# Reshaping a minibinder for a bacterial YlxP-like protein

The target is a YlxP-like protein from bacteria. Its binding site centers on a beta strand near the C-terminus, with neighboring helix and loop residues.

Target sequence: MTIMVIGVGTATLRLAGARSLKDKRRVLKSILARLHNRFNVAAAEVDYQDSHQKAEVGIACVSTSGSHASQVLAAVMGFLEAEDAIELLAYHTELL

Starting minibinder, 82 residues: MEELYSEEERRRIAARLKRYYARKAAETEGADEIEVIVRYRSRRERRRDNSEDNVIVRIIFRRNGRIIVDYAAPISEFLSIR

Structure prediction before any mutation:
């Protein structure tokens, strides 16, 4: 019997260089695509859809190991922190 | 550069938050270890228009060496805690 662990996270982002919602969608699309290419996670914009300079991204991963789920979420946040197009204002991760 | 919080003040704030969250983390999350870090953002990431947003509180709950909660946010979210 395999125990399933779900890791969840949220990241609050500022996109100071975005001048429109179209700009924001382009930046987020690029970031989300790279997240999906690099990490085995689900990720999507979950709040601030009406703001062109702010976004909230939700992230989820599934694993049989809490240590692995925690490491993946930490790596995702590190990736977002390193991105020049955004500012990572706050984040939260939790194992469910 | 003028620091809003000295190193000593940041250590005092971290210790206060650690005490505040210790019981809650054990009771609500099953954590056996808590780490609280209060630090400045890097110069590249610093916000120009609000110096308190440049000070980050990071709170980590662990159980058996494994991180189970990791939360980081500007210090302004924590200033009401005594």
């Amino acid at each position: 019997m395999t125990i399933m662990v779900i890791g969840v996270g949220t990241a609050t982002l500022r996109l100071a260089g975005a001048r429109s919602l179209k700009d924001k969608r382009r930046v987020l699309k690029s970031i989300l695509a790279r997240l999906h290419n690099r990490f085995n996670v689900a990720a999507a914009e979950v709040d601030y859809q009406d703001s062109h300079q702010k976004a909230e991204v939700g992230i989820a991963c599934v694993s049989t190991s809490g240590s692995h789920a925690s490491q993946v979420l930490a790596a995702v946040m590190g990736f977002l922190e390193a991105e020049d197009a955004i500012e990572l204002l706050a984040y939260h991760t939790e194992l469910l | 550069m003028e620091e809003l919080y000295s190193e000593e003040e940041r250590r005092r704030i971290a210790a206060r938050l650690k005490r505040y969250y210790a019981r809650k983390a054990a009771e609500t999350e099953g954590a056996d270890e808590i780490e609280v870090i209060v630090r400045y953002r890097s110069r590249r990431e610093r916000r120009r228009d609000n110096s308190e947003d440049n000070v980050i509180v990071r709170i980590i709950f662990r159980r058996n060496g494994r991180i189970i909660v990791d939360y980081a946010a500007p210090i302004s979210e924590f200033l009401s805690i005594r």

All structures and effects on binding described here are computed, not measured.

The binder's third strand pairs with the target's through backbone hydrogen bonds to target Tyr91, Thr93 and Leu95, while an arginine-rich binder loop lies near target Glu81 and Asp84. Each candidate is compared with its parent, the best design so far, and its mutations carry forward only if it becomes the new parent.

## The third strand and its neighbors

Candidate 1 changes Pro74 to Ser and is predicted to bind more weakly. The proline, in the third strand, only grazes target Leu89 and Ala90. The mutant cannot be placed reliably on the target, so a loss of backbone rigidity is only a possible explanation.

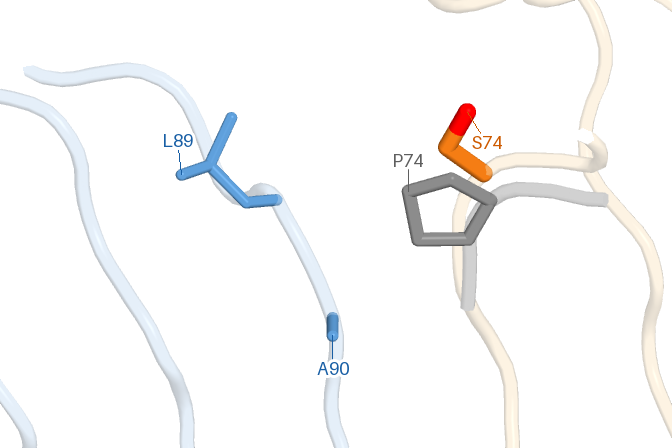
Pro74 to Ser near target Leu89 and Ala90, with the old side chain gray, the new one orange and target residues blue. Dashes in these pictures mark polar contacts in a single prediction; the description keeps to bonds found in a majority of the models.

Candidate 2, Ala72 to Ile, is computed to be unfavorable. The alanine rests against target Tyr91 and pairs with its backbone. A side chain that branches so close to the backbone may fit poorly here, though there is no dependable model of the complex to confirm it.

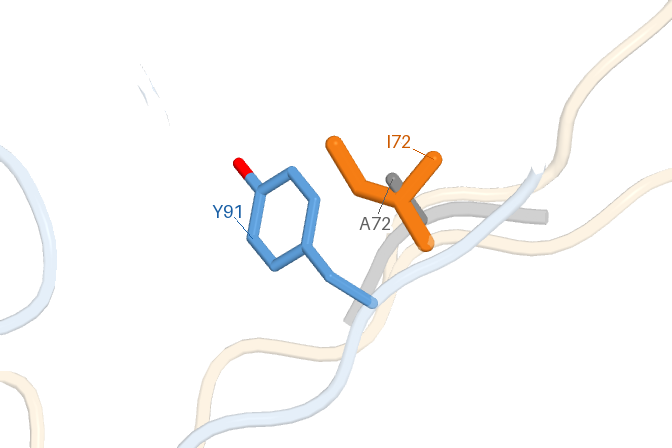
Ala72 to Ile beside target Tyr91.

Candidate 3 combines Glu45 to His with Arg66 to Val, and predicted affinity increases greatly. In the loop, histidine removes a negative charge close to target Glu81. On the strand, valine sits against target Gly66 and Ser67, where arginine met Gly66 and Leu95. Less repulsion, a neater fit or both could account for the gain. This becomes the parent.

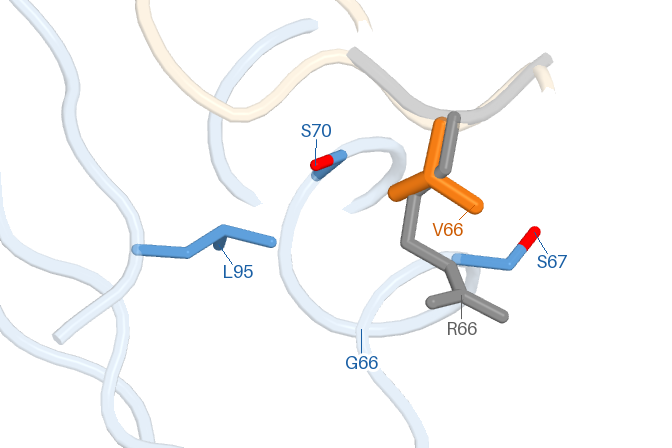
Arg66 to Val among target Gly66, Ser67, Ser70 and Leu95.

Candidate 4 carries Arg41 to Met, Ile67 to Tyr, Ile68 to Lys and Ala72 to Glu, and is predicted to bind far worse. In the parent, loop residue Arg41 hydrogen-bonds to the backbone of target Leu88 and Leu89, while the other three bond through their own backbones. New charges may disturb the strand pairing, but the modelled complex is too uncertain to tell.

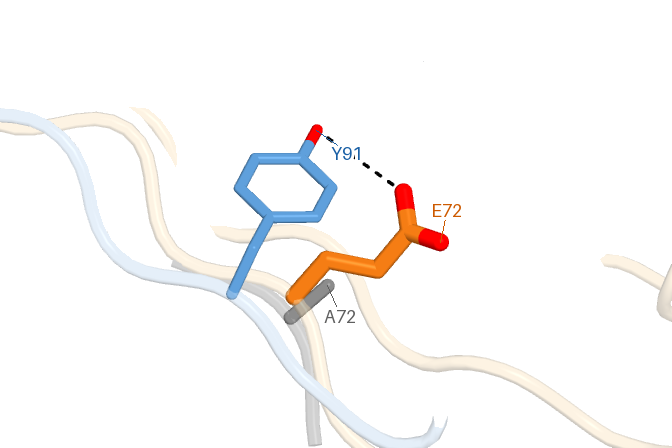
Ala72 to Glu beside target Tyr91.

In candidate 5, Arg41 to Met, Arg47 to Met, Val66 to Leu and Ala72 to Gln leave predicted affinity about the same. The hydrogen bonds of Arg41 disappear, but so does the repulsion between Arg47 and target Arg14. Leucine additionally reaches target Leu95, and glutamine preserves the contacts with target Tyr91. Gains and losses may cancel.

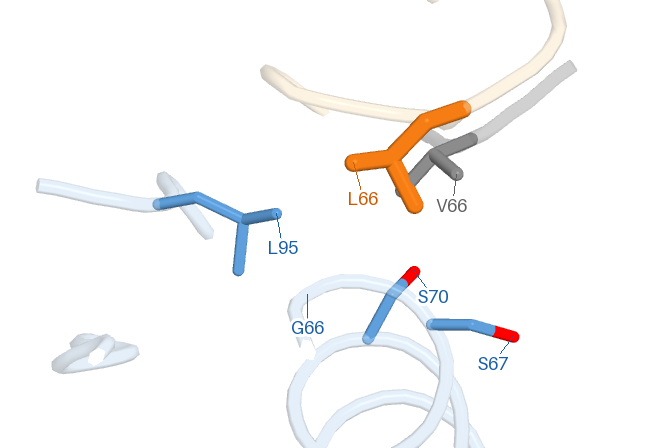
Val66 to Leu among target Gly66, Ser67, Ser70 and Leu95.

Candidate 6 brings Glu29 to Asp, Arg47 to Leu, Tyr71 to Lys and Ala73 to Val, a set predicted to be harmful. Like-charge encounters with target Glu94 and Arg14 vanish, lysine still lies against target His92, and valine meets target Ala90. Although binder Val66 loses touch with target Ser67, these mostly benign changes do not readily explain the result.

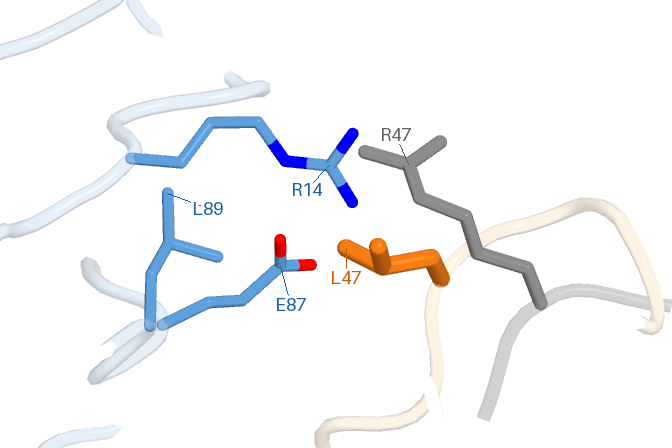
Arg47 to Leu near target Arg14, Glu87 and Leu89.

Candidate 7, Asn50 to Ser with Tyr71 to Arg, is predicted to bind about as well as the parent. Loop position 50 has no lasting contact either way. Arginine only brushes target Tyr91 and His92, suggesting that the tyrosine's packing against His92 is dispensable.

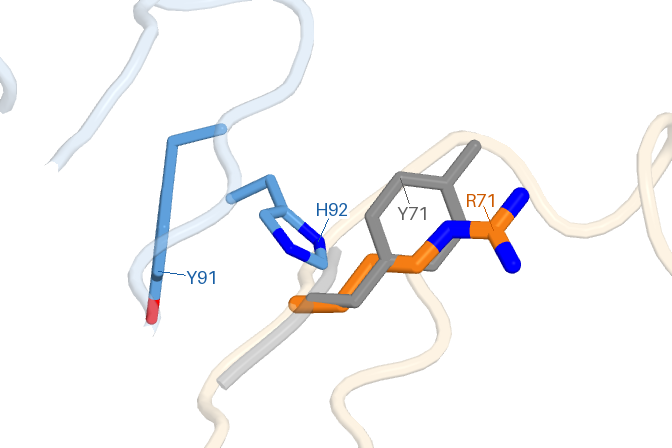
Tyr71 to Arg beside target Tyr91 and His92.

## The surface from target Glu87 to Leu95

Candidate 8 introduces Glu29 to Tyr, His45 to Phe, Ile68 to Val and Ala72 to Met, and is predicted to bind more tightly. In the first helix, tyrosine replaces repulsion from target Glu94 with packing. Phenylalanine leans on target Glu87, and valine keeps the backbone bond to target Leu95. The flexible methionine spreads across target Leu88, Leu89, Ala90 and Tyr91. Broader packing plausibly helps, though no single mutation can be credited. All four pass into the new parent.

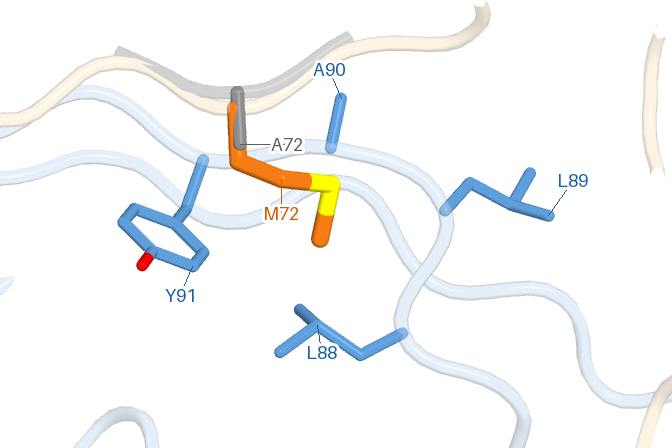
Ala72 to Met with target Leu88, Leu89, Ala90 and Tyr91.

With Arg41 to Val and Val68 to Asp in candidate 9, predicted affinity decreases. Valine's side chain cannot supply arginine's hydrogen bonds to the target backbone. Aspartate still pairs with target Leu95, but it is charged and generally a poor strand former, so either mutation could contribute.

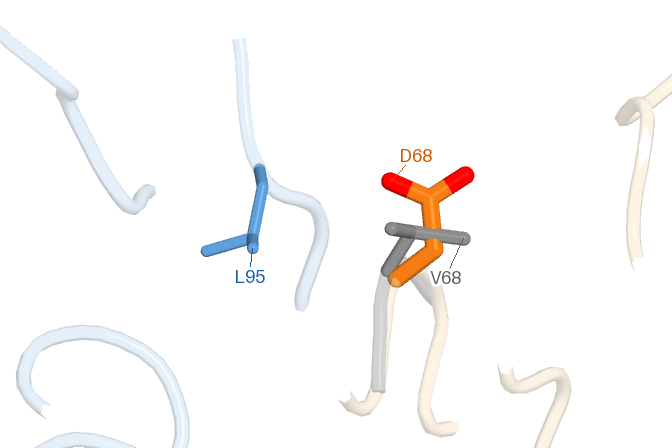
Val68 to Asp beside target Leu95.

Candidate 10 has Arg41 to Trp, Ile67 to His, Val69 to Gln and Ala73 to Trp, and is computed to be strongly unfavorable. Trp41 trades hydrogen bonds for packing against target Glu81, Leu88 and Leu89. Binder Asp70 loses its hydrogen bond to target Tyr91, and Met72 its contact with target Leu89. New bonds to target Ser70 and His92, and packing against Ala90, apparently fail to compensate.

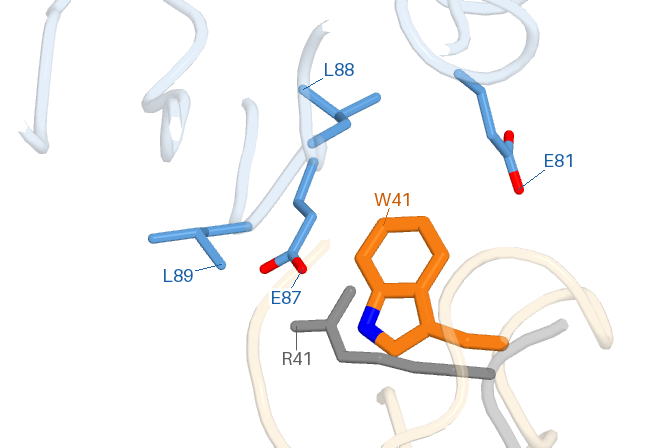
Arg41 to Trp among target Glu81, Glu87, Leu88 and Leu89.

## The loop facing target Glu81 and Asp84

Candidate 11 changes Arg44 to Pro and is predicted to bind better. Arg44 bonds to the backbone of target Glu81 and forms a salt bridge with Asp84. Proline makes no lasting contact, but binder Arg43 takes over both interactions. Phe45 also reaches target Leu89 and Arg47 no longer crowds target Arg14, although Arg39 loses its salt bridge to target Glu81. Proline probably acts indirectly, by restricting the loop's shape. This is the new parent.

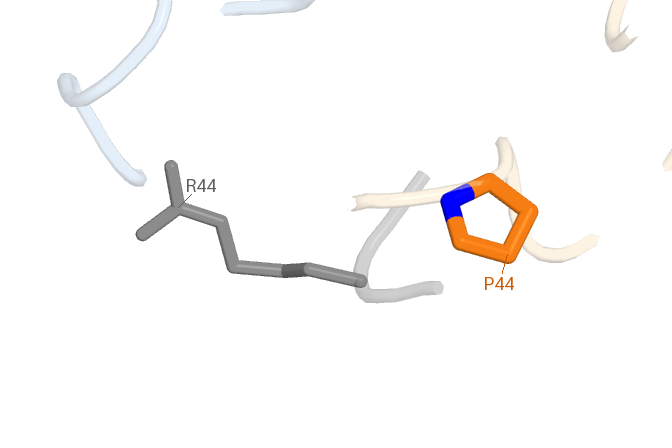
Arg44 to Pro, with the old binder laid onto the new pose and no target residue near enough to draw.

## Side chains around the paired strands

Candidate 12 pairs Val69 to Lys with Met72 to Leu, and is predicted to bind more weakly. Position 69 stays in marginal contact. Leucine retains target Tyr91 but misses Leu88 and Ala90, and binder Tyr29 slips off target Glu94. Leucine's shorter reach may be part of the cost.

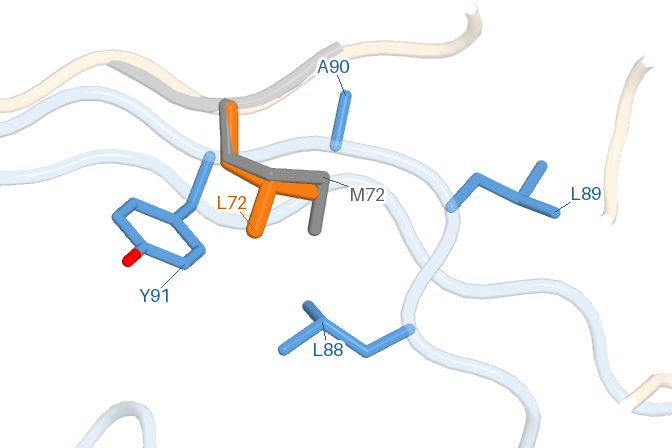
Met72 to Leu with target Leu88, Leu89, Ala90 and Tyr91.

In candidate 13, with Tyr29 to Arg, Arg43 to Pro, Arg58 to Thr and Val69 to Ile, predicted affinity decreases sharply. Target Glu94 gains a salt bridge from Arg29 and packing from Ile69. However, proline abolishes the bonds from position 43 to target Glu81 and Asp84, and threonine, on the second strand, drops the hydrogen bond to target Tyr91. These losses seem to dominate.

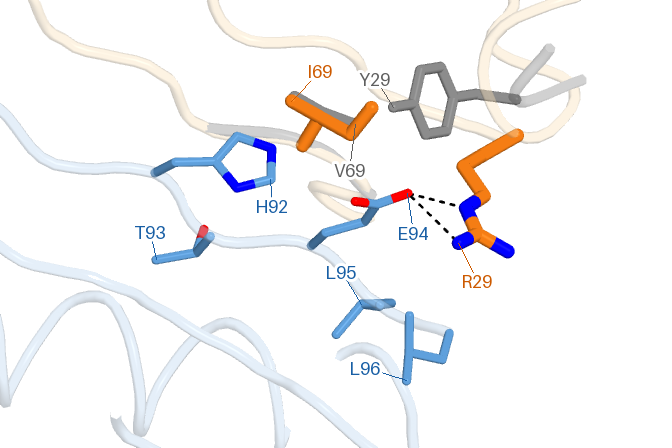
Tyr29 to Arg and Val69 to Ile along target His92 through Leu96.

Candidate 14, Val66 to Lys with Val69 to Thr, is computed to be unfavorable. Lysine gives up valine's fit against target Gly66 and Ser67, merely skimming the serine, while position 69 remains peripheral. This agrees with a preference for a nonpolar residue at binder position 66, without isolating it.

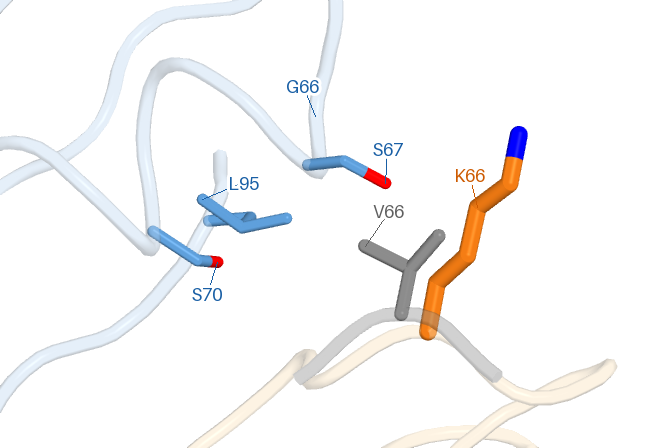
Val66 to Lys among target Gly66, Ser67, Ser70 and Leu95.

Candidate 15 combines Arg41 to Met, Arg43 to Asn, Arg58 to Val and Met72 to Trp, and is predicted to bind much more weakly. None of the arginine replacements holds a contact, and Phe45 loses its packing. Tryptophan covers target Leu89 through Tyr91, and binder Arg46 and Arg48 find new partners, but this appears too little to replace the lost polar network.

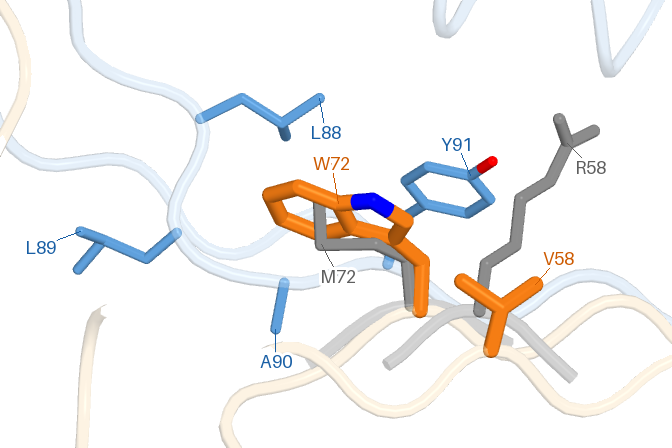
Met72 to Trp and Arg58 to Val near target Leu88 through Tyr91.

Candidate 16 carries Arg41 to Phe, Arg46 to His, Arg58 to Met and Asp70 to Asn, together predicted to be very harmful. Target Tyr91 loses its hydrogen bonds from binder positions 58 and 70, and the bonds of Arg41 go too. Asn70 still pairs with target Thr93 and His46 engages target Glu87, suggesting that neither backbone pairing nor the new contact makes up for those side-chain bonds.

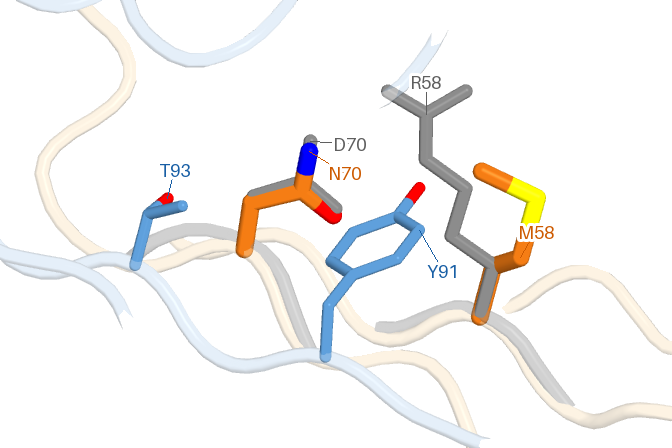
Asp70 to Asn and Arg58 to Met beside target Tyr91 and Thr93.

In candidate 17, Arg48 to Met and Tyr71 to Thr are predicted to be harmless but bring no gain. Methionine removes a positive loop charge near target Arg14, and threonine swaps packing against target His92 for a hydrogen bond. Both positions appear tolerant, and the parent stays.

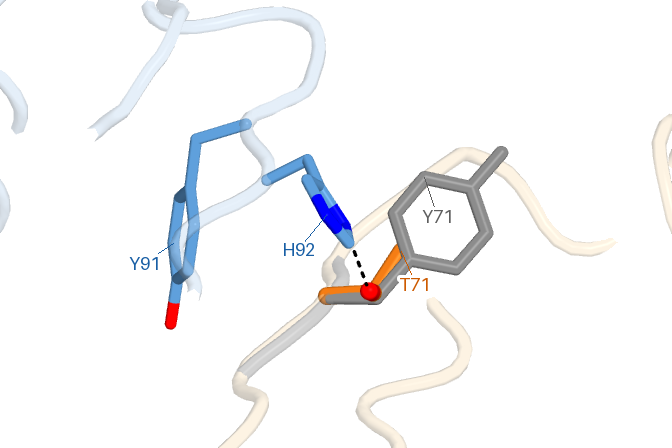
Tyr71 to Thr beside target His92.

Candidate 18 changes Phe45 to Arg and Met72 to Ala, and is predicted to bind worse. Arginine forms a salt bridge with target Glu87 but approaches the like charge of target Arg14. Alanine keeps target Tyr91 while giving up Leu88 and Ala90. Repulsion, thinner packing or both may be responsible.

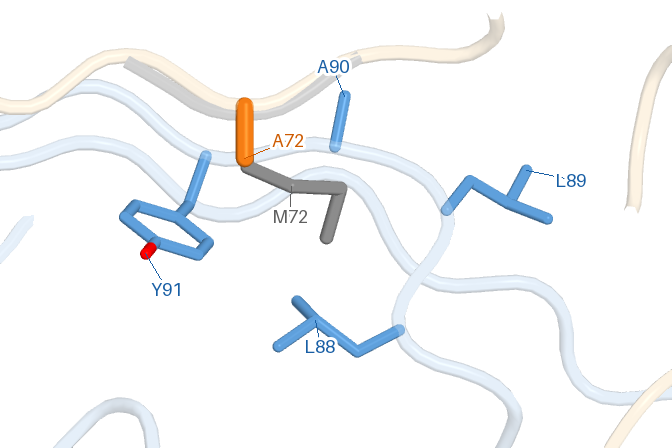
Met72 to Ala with target Leu88, Leu89, Ala90 and Tyr91.

## The whole interface

The best design overall is candidate 11, predicted to bind far more tightly than the start. It carries Glu29 to Tyr, Arg44 to Pro, Glu45 to Phe, Arg66 to Val, Ile68 to Val and Ala72 to Met.

Final sequence: MEELYSEEERRRIAARLKRYYARKAAETYGADEIEVIVRYRSRPFRRRDNSEDNVIVRIIFRRNGVIVVDYMAPISEFLSIR

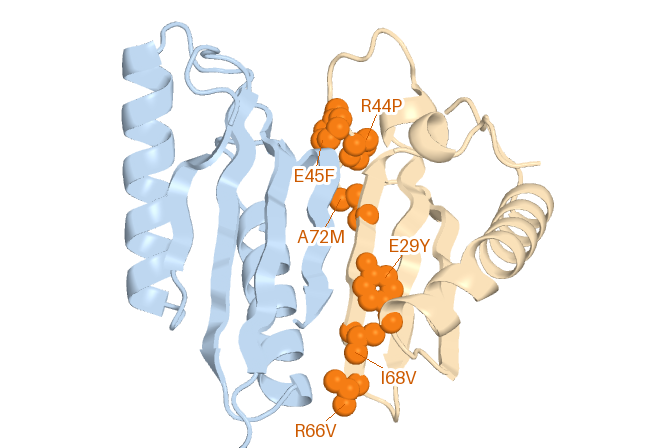
The final complex, with the target pale blue, the binder pale orange and side chains that differ from the start as orange spheres.

The predictions favor a binder strand whose positions 68, 70 and 72 pair with the backbone of target Leu95, Thr93 and Tyr91. Around it, they favor a long, flexible nonpolar side chain at binder position 72, an aliphatic one at 66, and aromatic rings at 29 and 45. The preferred polar contacts run from Arg58 and Asp70 to target Tyr91, from Arg41 to the backbone of target Leu88 and Leu89, and from Arg43, with proline next door, to target Glu81 and Asp84. Binder position 71 accepts varied side chains.

The predictions disfavor serine at 74 and isoleucine at 72. Less certainly, because these mutations come in groups, they also argue against charges at 66 or 68, shortening Met72, and removing several hydrogen-bonding side chains at once, even when new contacts form elsewhere.